# Reading the interface between a minibinder and gluconokinase

The starting design is a helical minibinder of 84 residues that lays its first two helices, and the loop between them, against gluconokinase.

Target sequence: MGVAGCGKSSLGAVVAQATDKPLVEGDDHHSDSNRRKMQSGVPLTDADREGWLTTLCEQLRAHPNGVVLTCSALKQAYRERLRQADIGLRFVFMDIQREQALIRVAARAHAHIFPTTLVDSQFATLESPTGEPGVLRVDAMAPMTQLQDEVTNWLAHKETA

Starting design: MTKEELQQFVEEYEEEDHDKDIEGLTILQYRTALNNMRVLKGILKQALKDGLISKKDFKRVMKFLKRMMKETKKRLREVLAAHQ

Predicted structure:
């Protein structure tokens, strides 16, 4: 999880490969309306995300043997919604500074392109998951091999509450 | 942003196949891409001013970015022409 530009897809891909689990890209499940709204520089509302979160919950339930899901999951309410579909759901929070996220977002032109004008909205929406159960915070700017090792080591160990 | 973080970004940006990334986009996506590239241009100019990137590296990445902006404008014109 994390803001746009944090590297969710890159880390999700390496973790899915390392754990031999399928990868589900959460951004692939946005409606055309949501995609148009974001590309027009208009932030999504909680109502706009409702159908999207429902679809992601269905993806979690469809993979009872495990799945790596990429999702911004910026609010605690969204994370709780996803936890209802999988009680043991764990979150990797890719922590990134605004300046670093902005340059990464500015550099990408692809099918899921995100306007730089929404970067501040992402940070304003973010409710840090630190202190929630089943959360690992990682530095999004760390080398990918370090991030992969941190996540896979954490997944191999039981968390103590 | 550290000098090392910016250096890594510049290397990754130049290594990517950006010509693939700008294929088959919508009019809105091309406009967003051009606006984002203008923001990136400003960031790199500030980084040069702050001493976070060498003049040599700045010239190299700026030439690359200007080529991508030109190609993206070309593709936007093609999509606009086809939309009529």
């Amino acid at each position: 999880m994390g803001v746009a530009g944090c590297g969710k897809s890159s880390l999700g891909a390496v973790v899915a490969q390392a754990t031999d689990k399928p990868l589900v890209e959460g951004d692939d499940h946005h409606s055309d309306s949501n995609r148009r709204k974001m590309q027009s520089g208009v932030p999504l509302t909680d109502a706009d995300r409702e159908g999207w979160l429902t679809t992601l919950c269905e993806q979690l339930r469809a993979h009872p043997n495990g799945v790596v899901l990429t999702c911004s999951a910026l609010k605690q309410a969204y994370r709780e919604r996803l936890r209802q579909a999988d009680i043991g759901l764990r979150f990797v929070f890719m922590d990134i500074q605004r300046e670093q996220a902005l340059i990464r977002v500015a550099a990408r032109a692809h099918a899921h392109i995100f306007p730089t004008t929404l970067v501040d909205s992402q940070f304003a929406t973010l409710e840090s998951p630190t202190g929630e159960p089943g959360v690992l915070r990682v530095d999004a700017m760390a080398p990918m091999t370090q991030l992969q090792d941190e996540v896979t080591n954490w997944l191999a160990h039981k968390e103590t509450a | 942003m550290t000098k090392e973080e910016l250096q890594q970004f510049v290397e990754e940006y130049e290594e990517e196949d950006h010509d693939k990334d700008i294929e088959g986009l919508t009019i809105l996506q091309y406009r967003t891409a051009l606006n984002n590239m203008r923001v990136l241009k400003g960031i790199l100019k500030q980084a040069l001013k702050d001493g976070l990137i060498s003049k040599k590296d700045f010239k190299r990445v700026m030439k690359f970015l200007k080529r991508m902006m030109k190609e993206t404008k070309k593709r936007l014109r093609e999509v606009l022409a086809a939309h009529q």

The binder's Phe9, Leu40 and Ile43 cover a nonpolar patch on a target helix, formed by Leu102, Ile103 and Ala107. Along binder helix 2, Gln29, Thr32 and Asn36 follow the target loop beyond that helix, while Leu28 rests on the target's Gln39 and Ser40.

All structures here are computed, and all effects on binding are predicted from them, not measured. Each mutant is built on and compared with the reference, the best design so far.

## The nonpolar patch

L6F, in binder helix 1, leaves predicted affinity about the same. Leu6 only grazes the target's Ile103, whereas phenylalanine packs against it. The closer contact brings no evident benefit, and the starting design remains the reference.

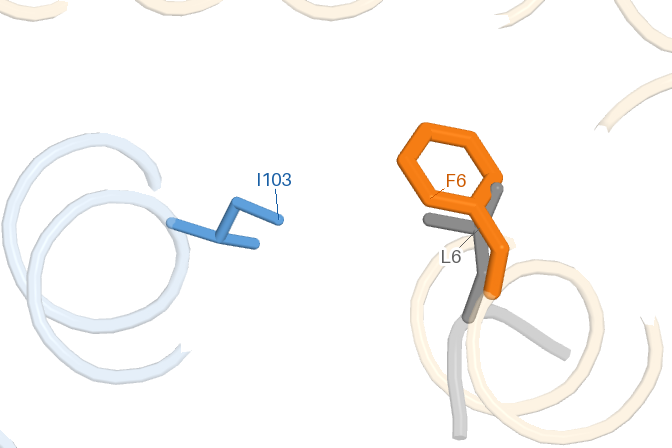
L6F beside the target's Ile103, with the old side chain gray, the new one orange and target residues blue. Dashes in these pictures mark polar contacts in a single prediction; only those that persist from model to model count as bonds in the text.

With F9T, also in helix 1, the modelled interface deteriorates sharply. Phe9 covers the target's Ile103 and Ala107, but the mutant cannot be placed reliably. Threonine is probably too short and polar to cover this surface, so Phe9 stays.

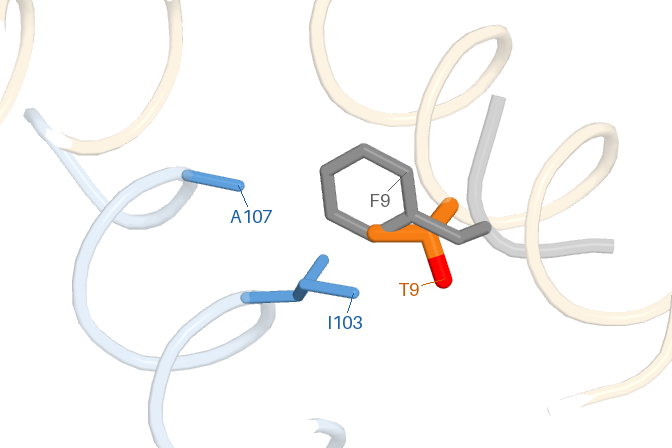
F9T with the target's Ile103 and Ala107.

The helix 2 swap L40Y scores far below the reference and is dropped. Leu40 lies against the same target residues, Ile103 and Ala107, and with tyrosine no convincing binding geometry emerges. One possible cause is a hydroxyl pushed into a nonpolar site with neither room nor a partner for it.

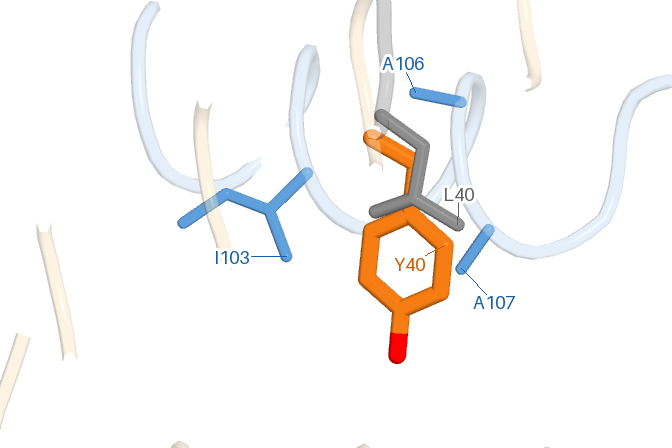
L40Y with the target's Ile103, Ala106 and Ala107.

## Helix 2 and the target loop

A33R comes out level in the prediction and is not kept. Ala33 just reaches the target's Ala109 and Ile113, while arginine packs against both and hydrogen-bonds to the Ala109 backbone. The binder's His18 also gains contact with Ala109. However, its Glu16 loses a salt bridge to target Arg108 and its Gln29 leaves Ile113, so gains and losses may cancel.

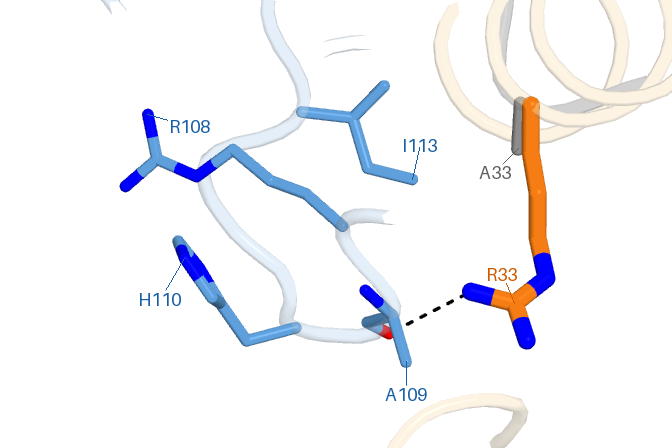
A33R with the target's Arg108, Ala109, His110 and Ile113.

N36L is predicted to destabilize the complex severely. Asn36 packs against the target's Ala106 and Thr116, and hydrogen-bonds to the backbone of Phe114 and to both backbone and side chain of Thr116. The mutant has no dependable pose. Leucine is similar in size but cannot make these bonds, which suggests that the amide is what matters. Asn36 stays.

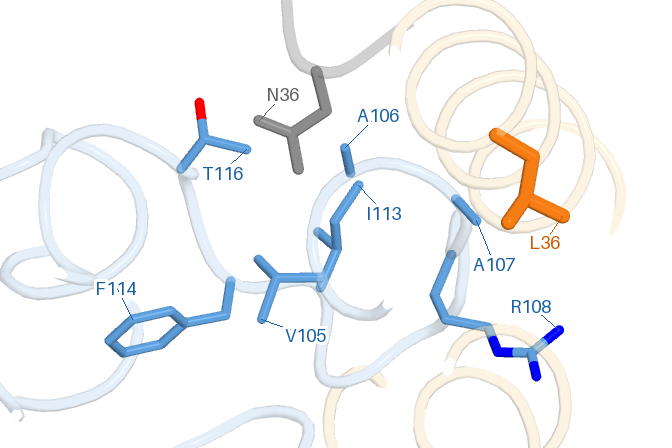
N36L laid onto the earlier design's pose, near target residues including Ala106, Phe114 and Thr116.

Predicted affinity is much lower for Q29S, which is set aside. Gln29 hydrogen-bonds to the backbone of the target's Ala111 and leans on Ile113, whereas the mutant's placement is uncertain. Serine is polar too, but may be too short to reach the loop.

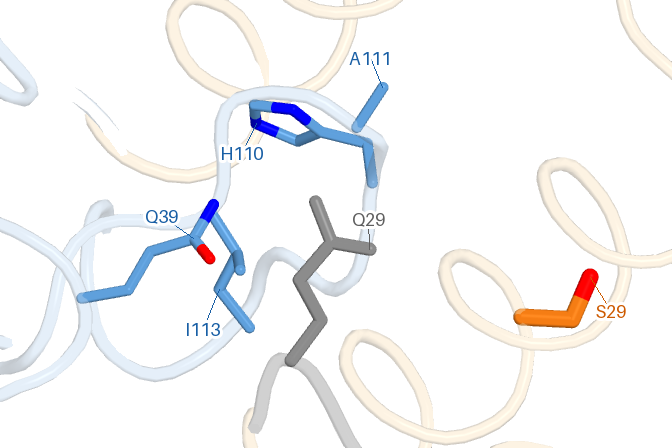
Q29S laid onto the earlier design's pose, with the target's Gln39, His110, Ala111 and Ile113.

A mutant combining D21V in the binder loop with L28S in helix 2 falls far behind in the prediction. In the reference, Asp21 brushes the target's Ala109 and His110, and Leu28 sits against the target's Gln39 and Ser40. The mutant yields no trustworthy arrangement, and the blame cannot be divided between the swaps. Neither is kept.

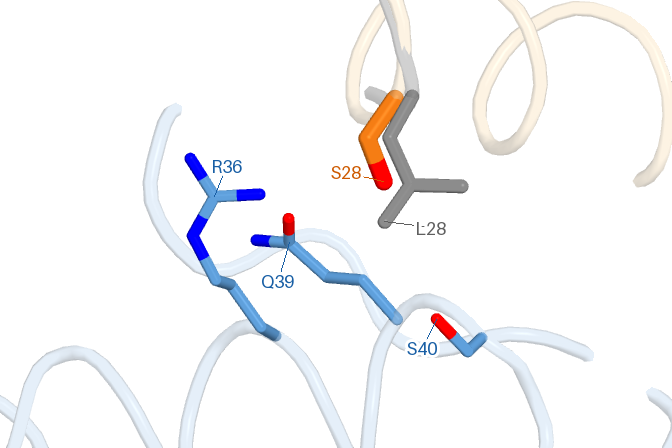
L28S laid onto the earlier design's pose, with the target's Arg36, Gln39 and Ser40.

Together, N36L and L40F in helix 2 score far below the reference, which stands. With no reliable pose, the new contacts cannot be read. Losing the Asn36 hydrogen bonds could account for the result, since N36L does similar harm alone, so this says little about phenylalanine on the nonpolar patch.

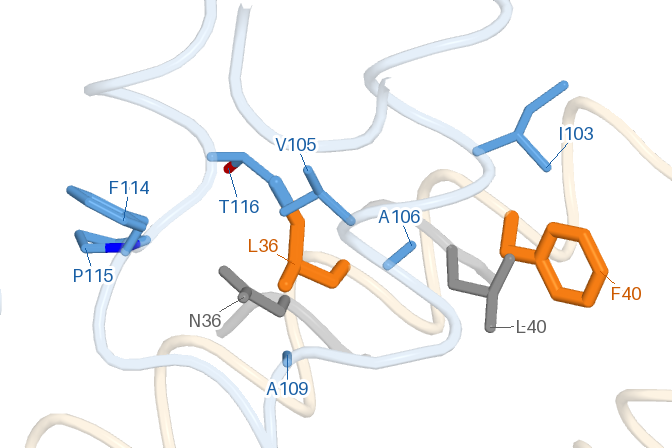
N36L and L40F with target residues including Ile103, Ala106, Phe114 and Thr116.

L28T makes little difference to predicted affinity, and Leu28 is retained. Threonine only skims the target's Gln39 and Ser40, so leucine's closer packing there appears dispensable. This does not settle whether the still smaller serine would be tolerated alone.

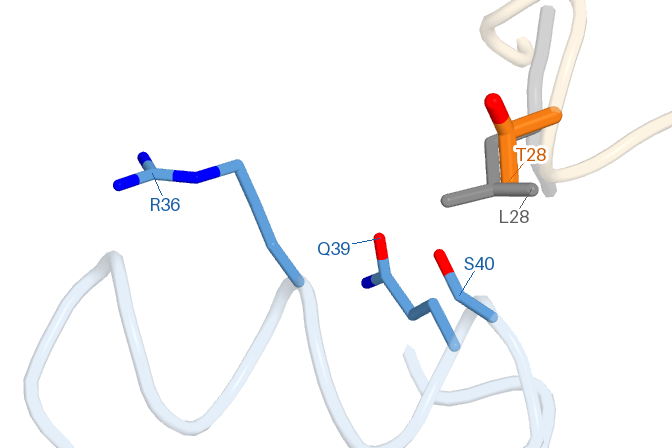
L28T with the target's Arg36, Gln39 and Ser40.

## Along the target helix

Pairing E16Q in the binder loop with L40F in helix 2 improves the modelled interface. Glu16's salt bridge to target Arg108 gives way to faint contact between Gln16 and the target's Ala107 and Arg108. Where Leu40 met the target's Ile103 and Ala107, Phe40 lies over Ala106 and Ala107, whose small side chains plausibly leave room for a flat ring.

The binder's Phe9 also shifts from Ala107 to the target's Gln100, Arg104 and Met141. Its Met1 loses a backbone hydrogen bond to target Glu99, and its Gln29 leaves target Ile113. Neither swap can be credited alone, and both enter the new reference.

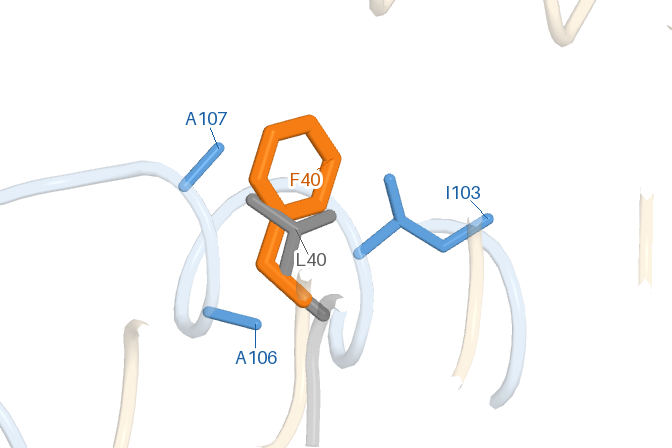
L40F with the target's Ile103, Ala106 and Ala107.

F9L comes out ahead in the prediction and is carried forward. Leucine touches the same target residues as the ring did: Gln100, Ile103, Arg104 and Met141. Elsewhere, target Arg108 gains a hydrogen bond from binder Gln16 and a salt bridge from binder Asp21, and binder Gln29 returns to Ile113. Leucine may supply the nonpolar cover that threonine lacks while letting its neighbours settle more easily than phenylalanine does.

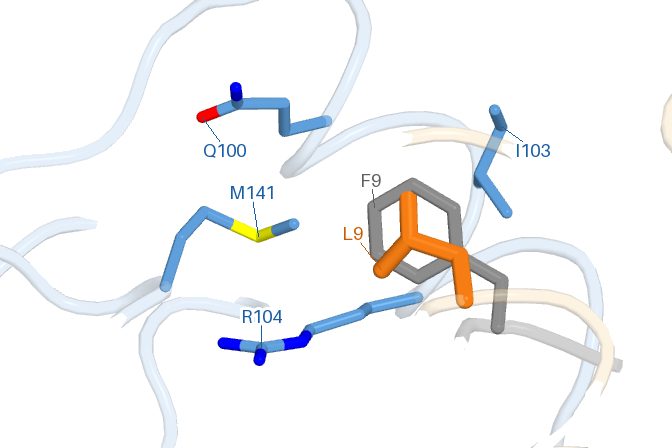
F9L with the target's Gln100, Ile103, Arg104 and Met141.

## The binder loop and its surroundings

With the loop swaps H18S and L25N, predicted affinity is far lower, so the reference is unchanged. His18 lightly touches the target's Ala107 and Arg108, while Ser18 has no lasting contact. Leu25 packs against target His110, while Asn25 merely grazes Ile113.

The binder's Gln16 gains a hydrogen bond to the Ala107 backbone, but it and Asp21 lose their links to Arg108, and binder Glu5 leaves target Met141. The loop may be rearranging in response to either swap or both.

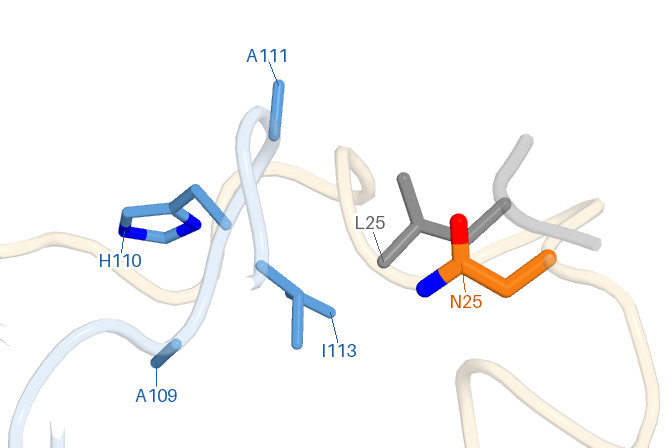
L25N with the target's Ala109, His110, Ala111 and Ile113.

M68D, in binder helix 3, is predicted to stabilize the complex, and this mutant becomes the reference. Met68 has no persistent target contact and Asp68 scarcely reaches target Ala109, so direct contact does not explain the gain.

The effect may run through the binder loop. Its Gln16 now hydrogen-bonds to the target backbone at Ala107 and Ala109, and its Lys20 packs against His110, while Gln16 and Asp21 release Arg108.

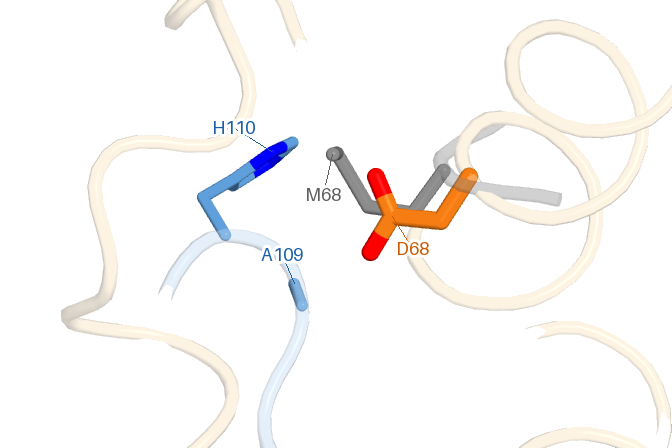
M68D with the target's Ala109 and His110.

Back in helix 2, F40S makes the modelled interface deteriorate greatly. In this reference Phe40 spans the target's Ile103, Ala106 and Ala107, and the serine mutant finds no credible pose. A small polar side chain probably leaves a gap over the patch, so Phe40 stays.

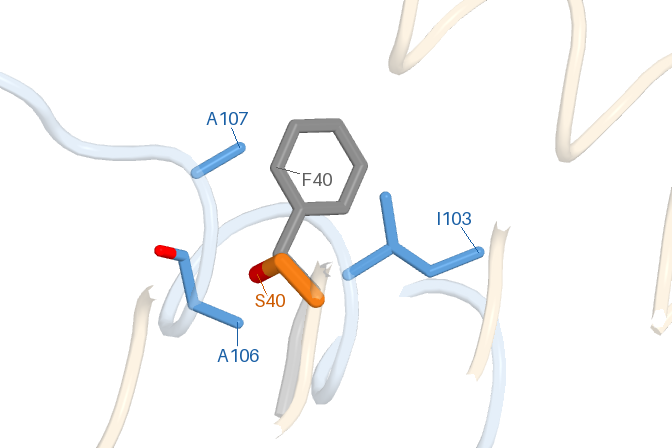
F40S laid onto the earlier design's pose, with the target's Ile103, Ala106 and Ala107.

The loop swap D17V scores below the reference and is discarded. Asp17 makes a backbone hydrogen bond to target His110, whereas Val17 holds no consistent contact, and binder Gln16 loses its bond to the Ala107 backbone. Valine branches close to the main chain and may favor a different loop shape.

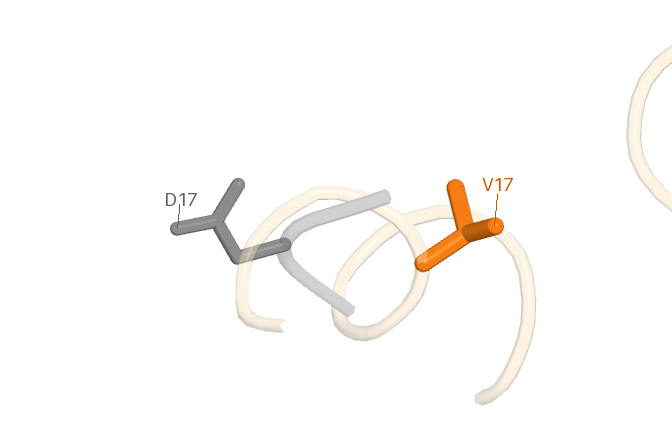
D17V, with the old binder laid onto the new pose.

## The interface as a whole

The best design carries F9L, E16Q, L40F and M68D. Its predicted affinity is far higher than that of the start, and its interface is modelled with confidence.

Final design: MTKEELQQLVEEYEEQDHDKDIEGLTILQYRTALNNMRVFKGILKQALKDGLISKKDFKRVMKFLKRDMKETKKRLREVLAAHQ

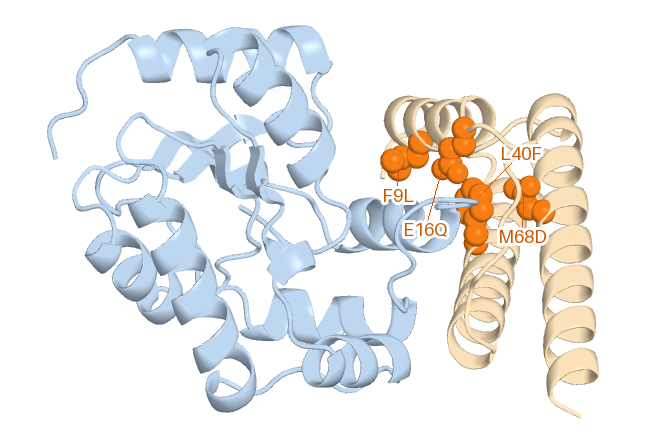
The final complex, with the target pale blue, the binder pale orange and the side chains that differ from the start as orange spheres.

The predictions favor nonpolar cover for the target helix from Leu102 to Ala107. The binder supplies it with Leu9, Tyr13, Ile43 and Phe40, although the advantage of Phe40 over leucine is seen only together with E16Q.

Along the target loop, they favor polar groups that can reach the backbone: asparagine at binder position 36, and a binder loop presenting Gln16 and Asp17, perhaps helped indirectly by Asp68. Glutamine is preferred to serine at position 29, though in the final model it packs against target Gln39. Binder positions 6, 28 and 33 each tolerate a swap without gaining from it.

On the binder, the predictions argue against small polar side chains at 9 or 40, tyrosine at 40, leucine at 36 and valine at 17, as well as the pairs D21V with L28S and H18S with L25N.